Side-chain replacements in a minibinder against a ribonucleotide reductase activating protein

The target is the anaerobic ribonucleoside-triphosphate reductase-activating protein from Eubacteriales, possibly one domain of it: MNIHGIEYDSMLNGDGLRAIIWVSGCNHKCPGCQNPQTWDSNSGSPITTDDLNRLFNYLDKGYPSGVTFSGGDPLFPENRSTVLYLCKLLKEKYPNKTIWMYTGYLYDEVKDLEILKYVDVLVDGPFKKDLADVNYHWAGSTNQKVINLHHAAIQNV

The starting design is an 86-residue minibinder: RSIYVRVSPEGEARPASPEDVQAPGVRQVKRFVLPTSEEELEEVKDIVIRNVLERLIPGYEYLIEIVPDPEGRPDVYAVSIFVRRV

Co-folded model of the target and the binder:
């Protein structure tokens, strides 16, 4: 799986302060997409052990709320095996931290994927940006469906 | 401890007070809770200020409130971001 990077201490990509994994690969090609550079699954660079070590060092701190998968689509078929592995590992190491995921797939299209057993919040649908609206600058999920999946899912795996 | 910061439209961060967030025209635009210790609060403050500085909108000042959890949970803090047109 290729990534465009890991952003740390973000307030705009889920609840709290989070690490954002900007994945490559998407076939939705939404008009007005904020990350069109991530549509090519060959864009960016392969995620490395050094990337993961930096992520774990960050998450070892008390204040980070968790990890967000965004960019292209973490549920794009080429990404699914690596995303599942990372979600399992993150929940094993940090059971009290949350996983957020932004996807262009509808929930009904992806609800049976094992990945969703480890995702706490799924945000589906197009992201719309209004630069004149200060609420938009801070909301991070305006005009998107926010789906809370955290129903003791770890206990039922 | 409680932390109050005001950020001008030009990006100048200064200490603020609880009364500043209660002033007329002040509106909350973000709120979340963090599991964090008092020892980490200064780092969290600097991170929140940096996020505000990256998102300045002309004609708005920002207010940052970081306070102990209103529900009384130990080692939990509430972070709130407010704006006011200037």

The binder lays its third strand and second helix against a site made largely of loops. Target M11, G16 and L17 form a mostly nonpolar centre beside the acidic D9, with target K61 to Y63 on one flank and V134, H137 and W138 on another. All structures and outcomes here come from prediction, so real binding may differ. Each mutant is made from the best design so far, the working design.

1. N51M replaces a helix residue that hydrogen-bonds to the backbone of target D9 and M11, and Y62W a strand residue resting on target W138. The pair is flagged as probably looser than the working design. No reliable pose emerges. Methionine cannot make the amide's hydrogen bonds, though the larger tryptophan could also be responsible.

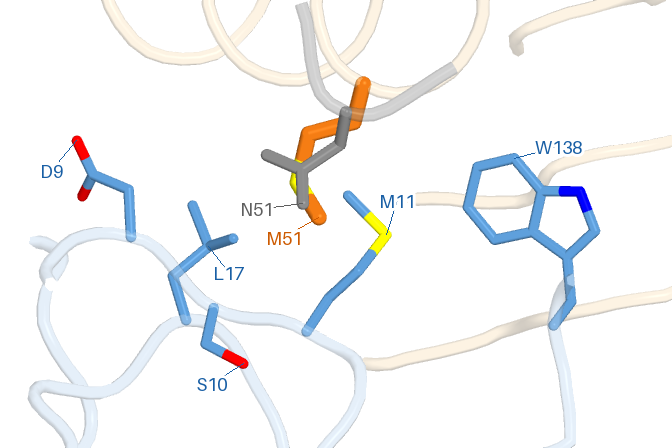
N51M near target D9 and M11, with the old side chain gray, the new one orange and target residues blue. Dashes in these pictures mark polar contacts in a single prediction; the discussion ignores those that don't recur across predictions.

2. R50E changes the salt-bridge partner of target D9, and I57M a loop residue against target V134 and H137. Per the model, they probably do not alter affinity, and neither is kept. E50 has no stable contact, while M57 additionally reaches target A132 and D133. Either the bridge matters little or the effects cancel.

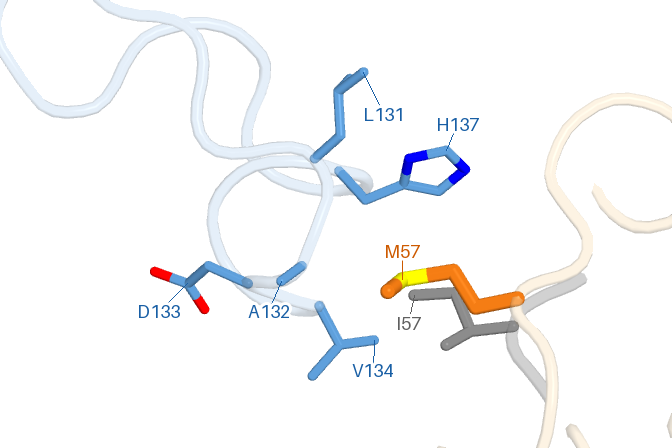
I57M beside target A132, D133, V134 and H137.

3. K30A removes a lysine that bonds to the target M11 backbone and touches target W138; E43D shortens the salt-bridge partner of target K61. This mutant is worth a look, because it is predicted to impair binding. A30 only grazes the tryptophan and D43 has no steady partner, suggesting that both lack the reach.

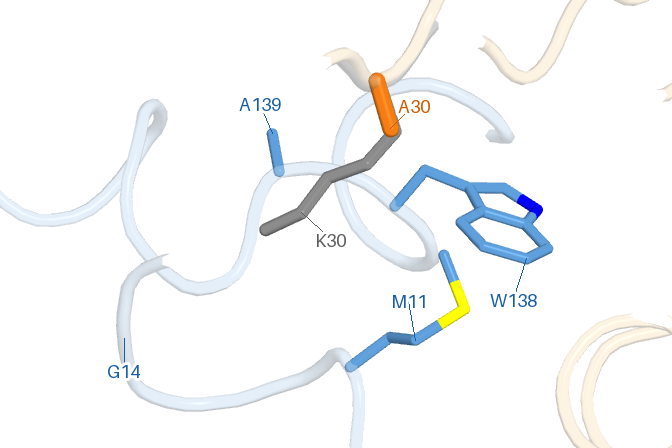
K30A with target M11 and W138.

4. V29I enlarges a strand residue on target W138, and R50K changes the arginine paired with target D9. Put simply, the binder is expected to stick just as before, and the working design stays. I29 keeps its contact, but K50 does not hold the salt bridge, again hinting that it is dispensable.

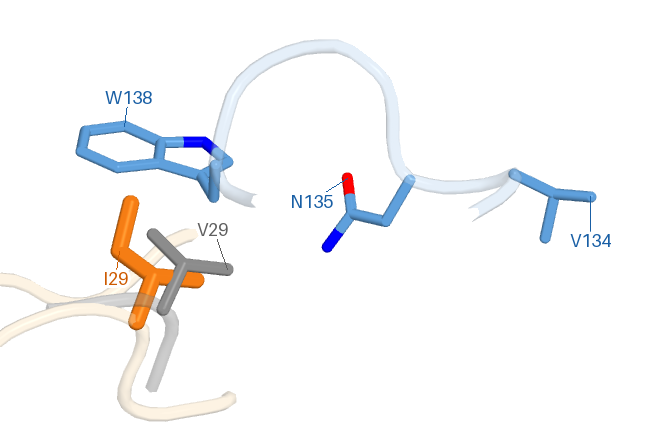
V29I near target V134, N135 and W138.

5. L34Y replaces a loop leucine on target L17, while E43D again shortens the partner of target K61. Computed against the working design, the outcome is negative for binding. Y34 lies against target Y63 instead, and D43 loses the bridge. Two losses now share E43D, although neither isolates it.

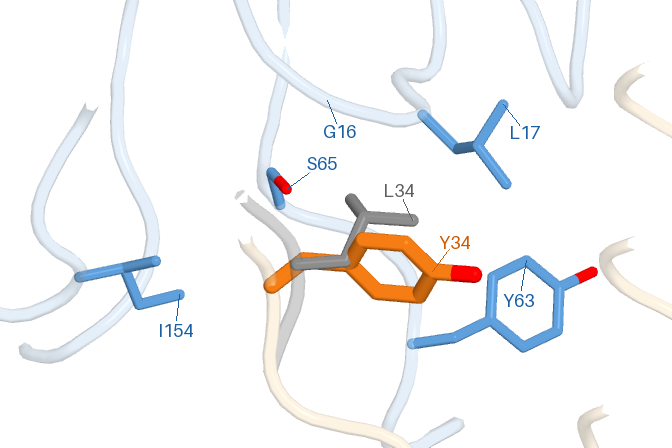
L34Y with target L17 and Y63.

6. V29Y and V52Y put rings in place of two valines, one in the strand and one in the helix, that both touch target W138. This mutant is flagged as probably far looser. The model cannot place it with confidence, perhaps because two tyrosines overfill the space around the tryptophan.

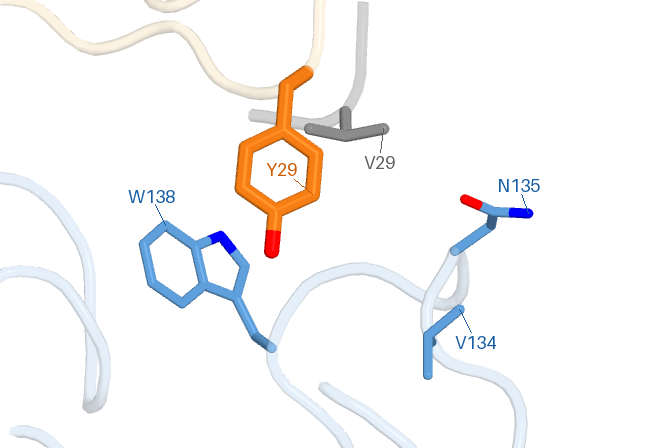
V29Y near target V134, N135 and W138.

7. R31P replaces a strand arginine that grazes target D15, and I57Y the loop residue on target V134 and H137. Per the model, affinity is probably unchanged, so neither carries forward. P31 has no lasting contact. Y57 adds a hydrogen bond to the target L131 backbone, and the binder's R55 backbone gains one to target H137. Packing lost by binder F32 and I81 may offset these gains.

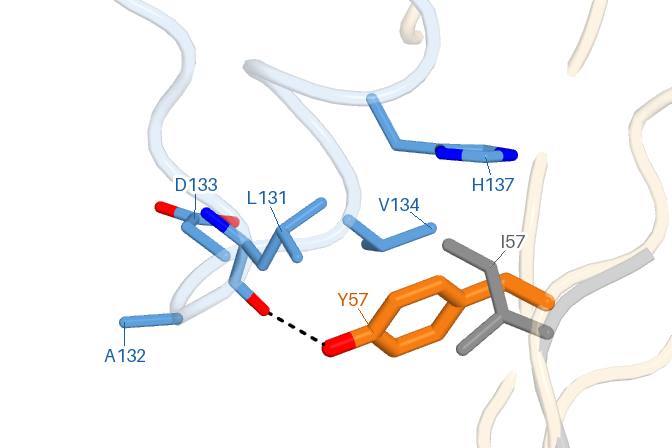
I57Y beside target L131, V134 and H137.

8. T36A trims a loop residue that brushes target Y63, and I47V a helix residue against target D9, L17 and Y63. The pair deserves a look, because it improves predicted binding, and it becomes the working design. A36 still only brushes the tyrosine. V47 keeps its other two contacts but leaves that ring, which now hydrogen-bonds to binder E43. The smaller side chains may let the helix seat better.

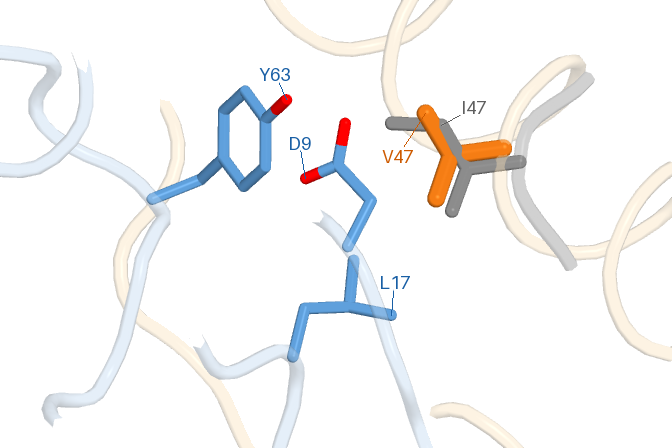
I47V among target D9, L17 and Y63.

9. F32W enlarges the ring on target M11, G16 and L17; E40D shortens a glutamate that bonds to the target G62 backbone and touches target Y63. Put simply, the binder is predicted to stick much less tightly. W32 covers the same residues, but D40 loses the hydrogen bond and binder L34 leaves target L17. Short reach at 40 and crowding at 32 are both plausible causes.

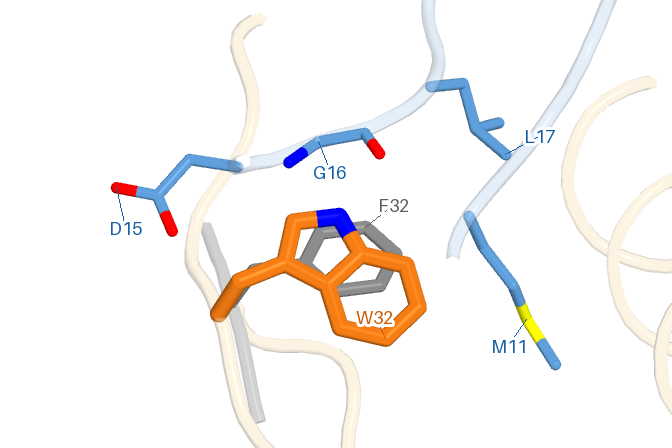
F32W with target M11, G16 and L17.

10. L34K puts a charge in place of the leucine on target L17, and R50A removes the arginine paired with target D9. The computed outcome is positive for binding, and both replacements are kept. K34 touches target G16 and forms a salt bridge with target D15, A50 makes no steady contact, and binder E40 gains a bond to the target Y63 backbone. A dispensable bridge seems to be traded for a more useful one.

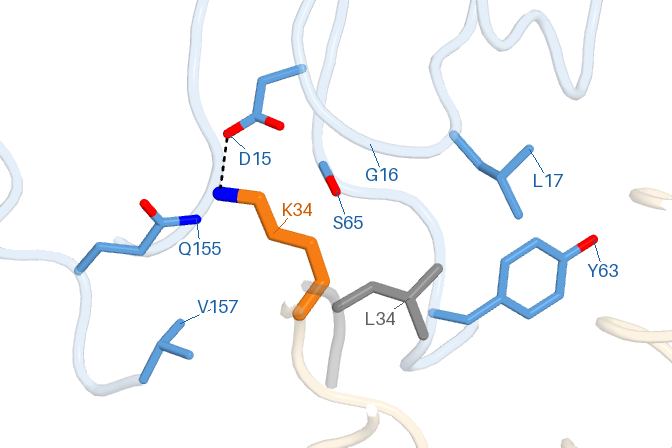
L34K near target D15, G16 and L17.

11. L56H alters a loop residue with no stable target contact, and R73Y a loop arginine that touches target V157 and bonds to its backbone. The pair is flagged as probably much looser than the working design. Neither new side chain engages the target, and binder K34 loses its bridge to target D15. The arginine may have helped secure that edge of the interface.

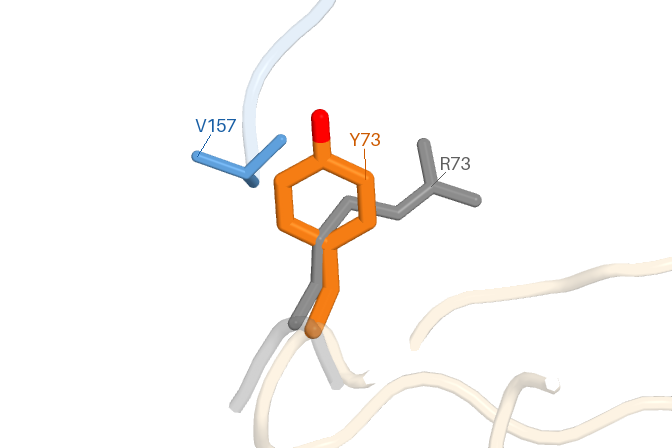
R73Y with target V157.

12. F32V shrinks the ring on target M11, G16 and L17, and V76M lengthens a loop residue on target V157. Per the model, they probably lower affinity sharply. V32 reaches only the glycine, M76 has no steady contact, and binder K34 swaps target D15 for L17 and Y63. Lost cover over the nonpolar centre is a likely contributor.

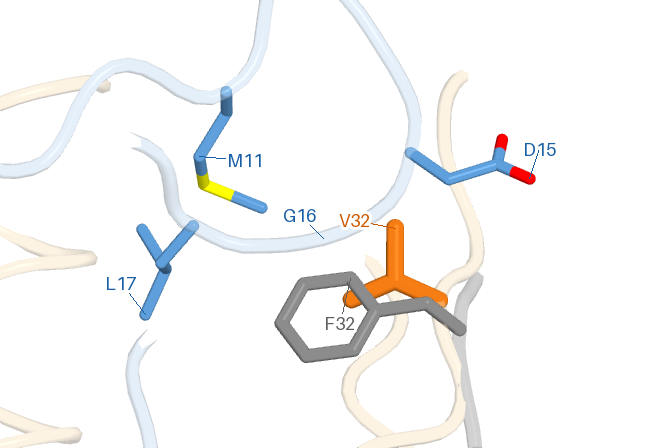
F32V with target M11, G16 and L17.

13. E40Q neutralizes the glutamate bonded to the backbone of target G62 and Y63, and V47I restores the isoleucine over target D9 and L17. This one merits a look, because it is expected to impair binding severely. There is no trustworthy pose to inspect. Isoleucine was accommodated in the starting design, which casts some suspicion on the lost carboxylate.

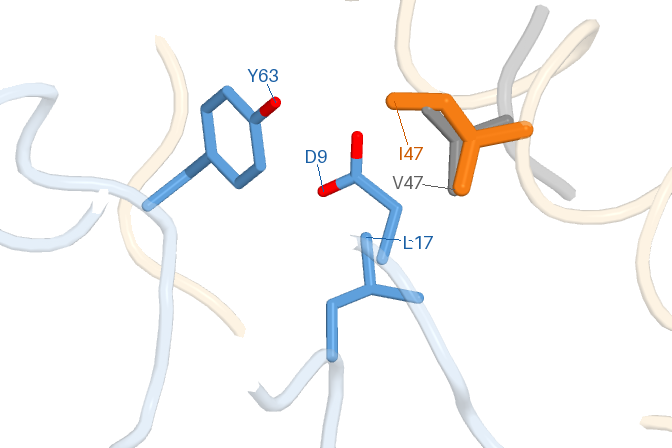
V47I among target D9, L17 and Y63.

14. N51Q lengthens the amide bonded to the backbone of target D9 and M11, and I57P replaces a loop residue on target H137. Put simply, the modelled binder sticks far less tightly. Its placement is uncertain. An extra methylene could misalign the hydrogen bonds, or proline could distort the loop.

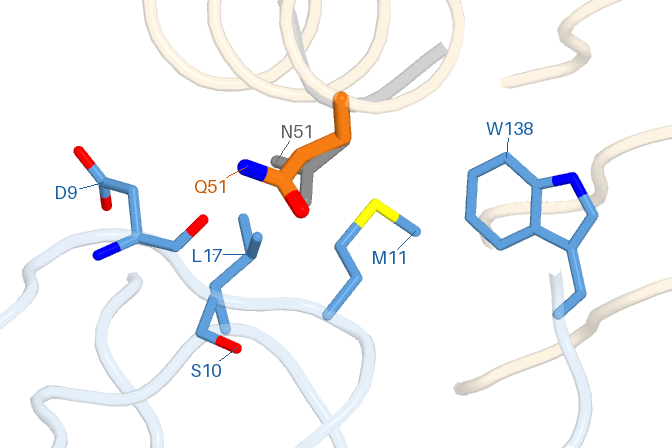
N51Q near target D9 and M11, with the mutant laid onto the earlier design's pose.

15. R31F replaces a strand arginine that now has no stable contact, and V44I enlarges a helix residue on target Y63. Computed against the working design, the outcome is positive, and both carry forward. The pose shifts: F31 covers target M11, G16 and L17, binder I44 and V33 reach target L17, and the binder's F32 backbone bonds to target D15. Binder V29 leaves target W138, and K30 leaves target M11. Better burial of the centre apparently outweighs those losses.

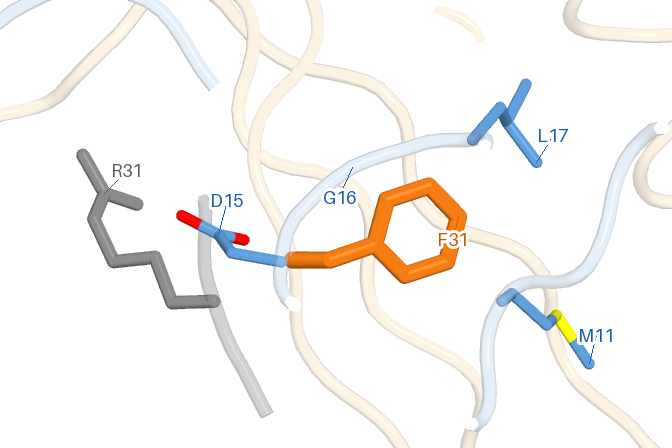
R31F with target M11, D15, G16 and L17.

16. E40Q again alters the glutamate bonded to the backbone of target G62 and Y63, now with E43F, which replaces the partner of target K61. The pair is flagged as probably far looser. Both still touch target Y63, but the salt bridge is gone and Q40 bonds to the target K61 backbone instead. This loop seems to favor carboxylates, which can pair with lysine and accept hydrogen bonds from backbone amides.

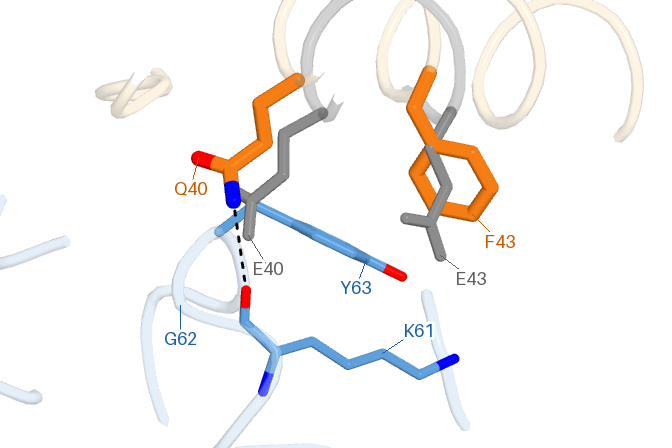
E40Q and E43F beside target K61, G62 and Y63.

17. K30Q changes a lysine that now just skims target H137 and W138, and A36G an alanine that brushes target G62. Per the model, they probably lower affinity. Q30 skims the same residues, while G36 has no steady contact. Such faint contacts do not explain the loss, though glycine may loosen the loop.

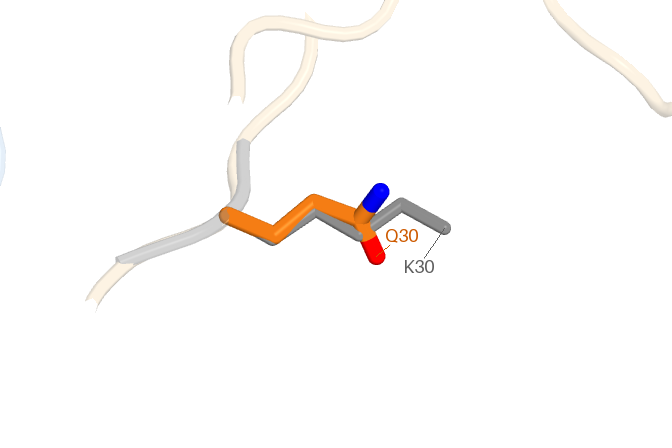
K30Q, with no target residue close enough to be drawn.

18. F31Y adds a hydroxyl to the ring on target M11, G16 and L17, and V47F enlarges the valine on target D9 and L17. The mutant is worth a look, because predicted binding falls steeply. No dependable pose is found. Burying a hydroxyl, or wedging a ring under the helix, could each disrupt the centre.

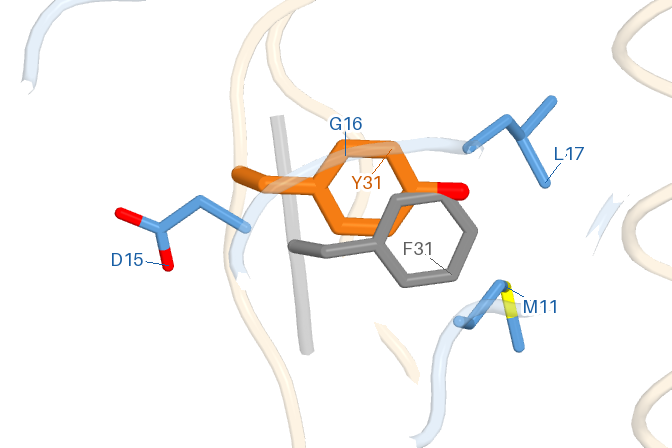
F31Y with target M11, G16 and L17.

The best design is mutant 15, which carries R31F, L34K, T36A, V44I, I47V and R50A and is predicted to bind far better than the start, in a confidently modelled pose: RSIYVRVSPEGEARPASPEDVQAPGVRQVKFFVKPASEEELEEIKDVVIANVLERLIPGYEYLIEIVPDPEGRPDVYAVSIFVRRV

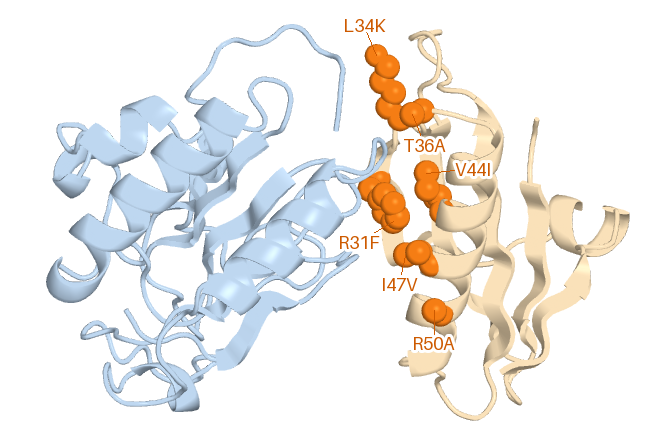
The final complex, with the target pale blue, the binder pale orange and side chains that differ from the start as orange spheres.

Because every mutant carries two replacements, preferences at single positions remain inferences. The predictions favor closely fitted nonpolar cover over target M11, G16 and L17, supplied by binder F31, V33, I44, V47 and I81. Alongside it, the binder's F32 backbone bonds to target D15 and its R55 rests on target L12. Size appears to matter: valine suits position 47, while mutants that put isoleucine or phenylalanine there fare badly.

Around that centre, the predictions favor polar side chains of particular length: glutamate at 40 for the backbone of target G62 and Y63, glutamate at 43 for target K61, and asparagine at 51 for the backbone of target D9. Lysine at 34 and alanine at 36 accompany gains, although neither is a principal contact in the final pose. Position 50 seems to need no salt bridge, and extra contacts from 57 bring no evident benefit. The predictions argue against shortening or neutralizing the two glutamates, replacing binder N51, resizing F32, crowding target W138 with rings, or giving up the loop contacts to target V157.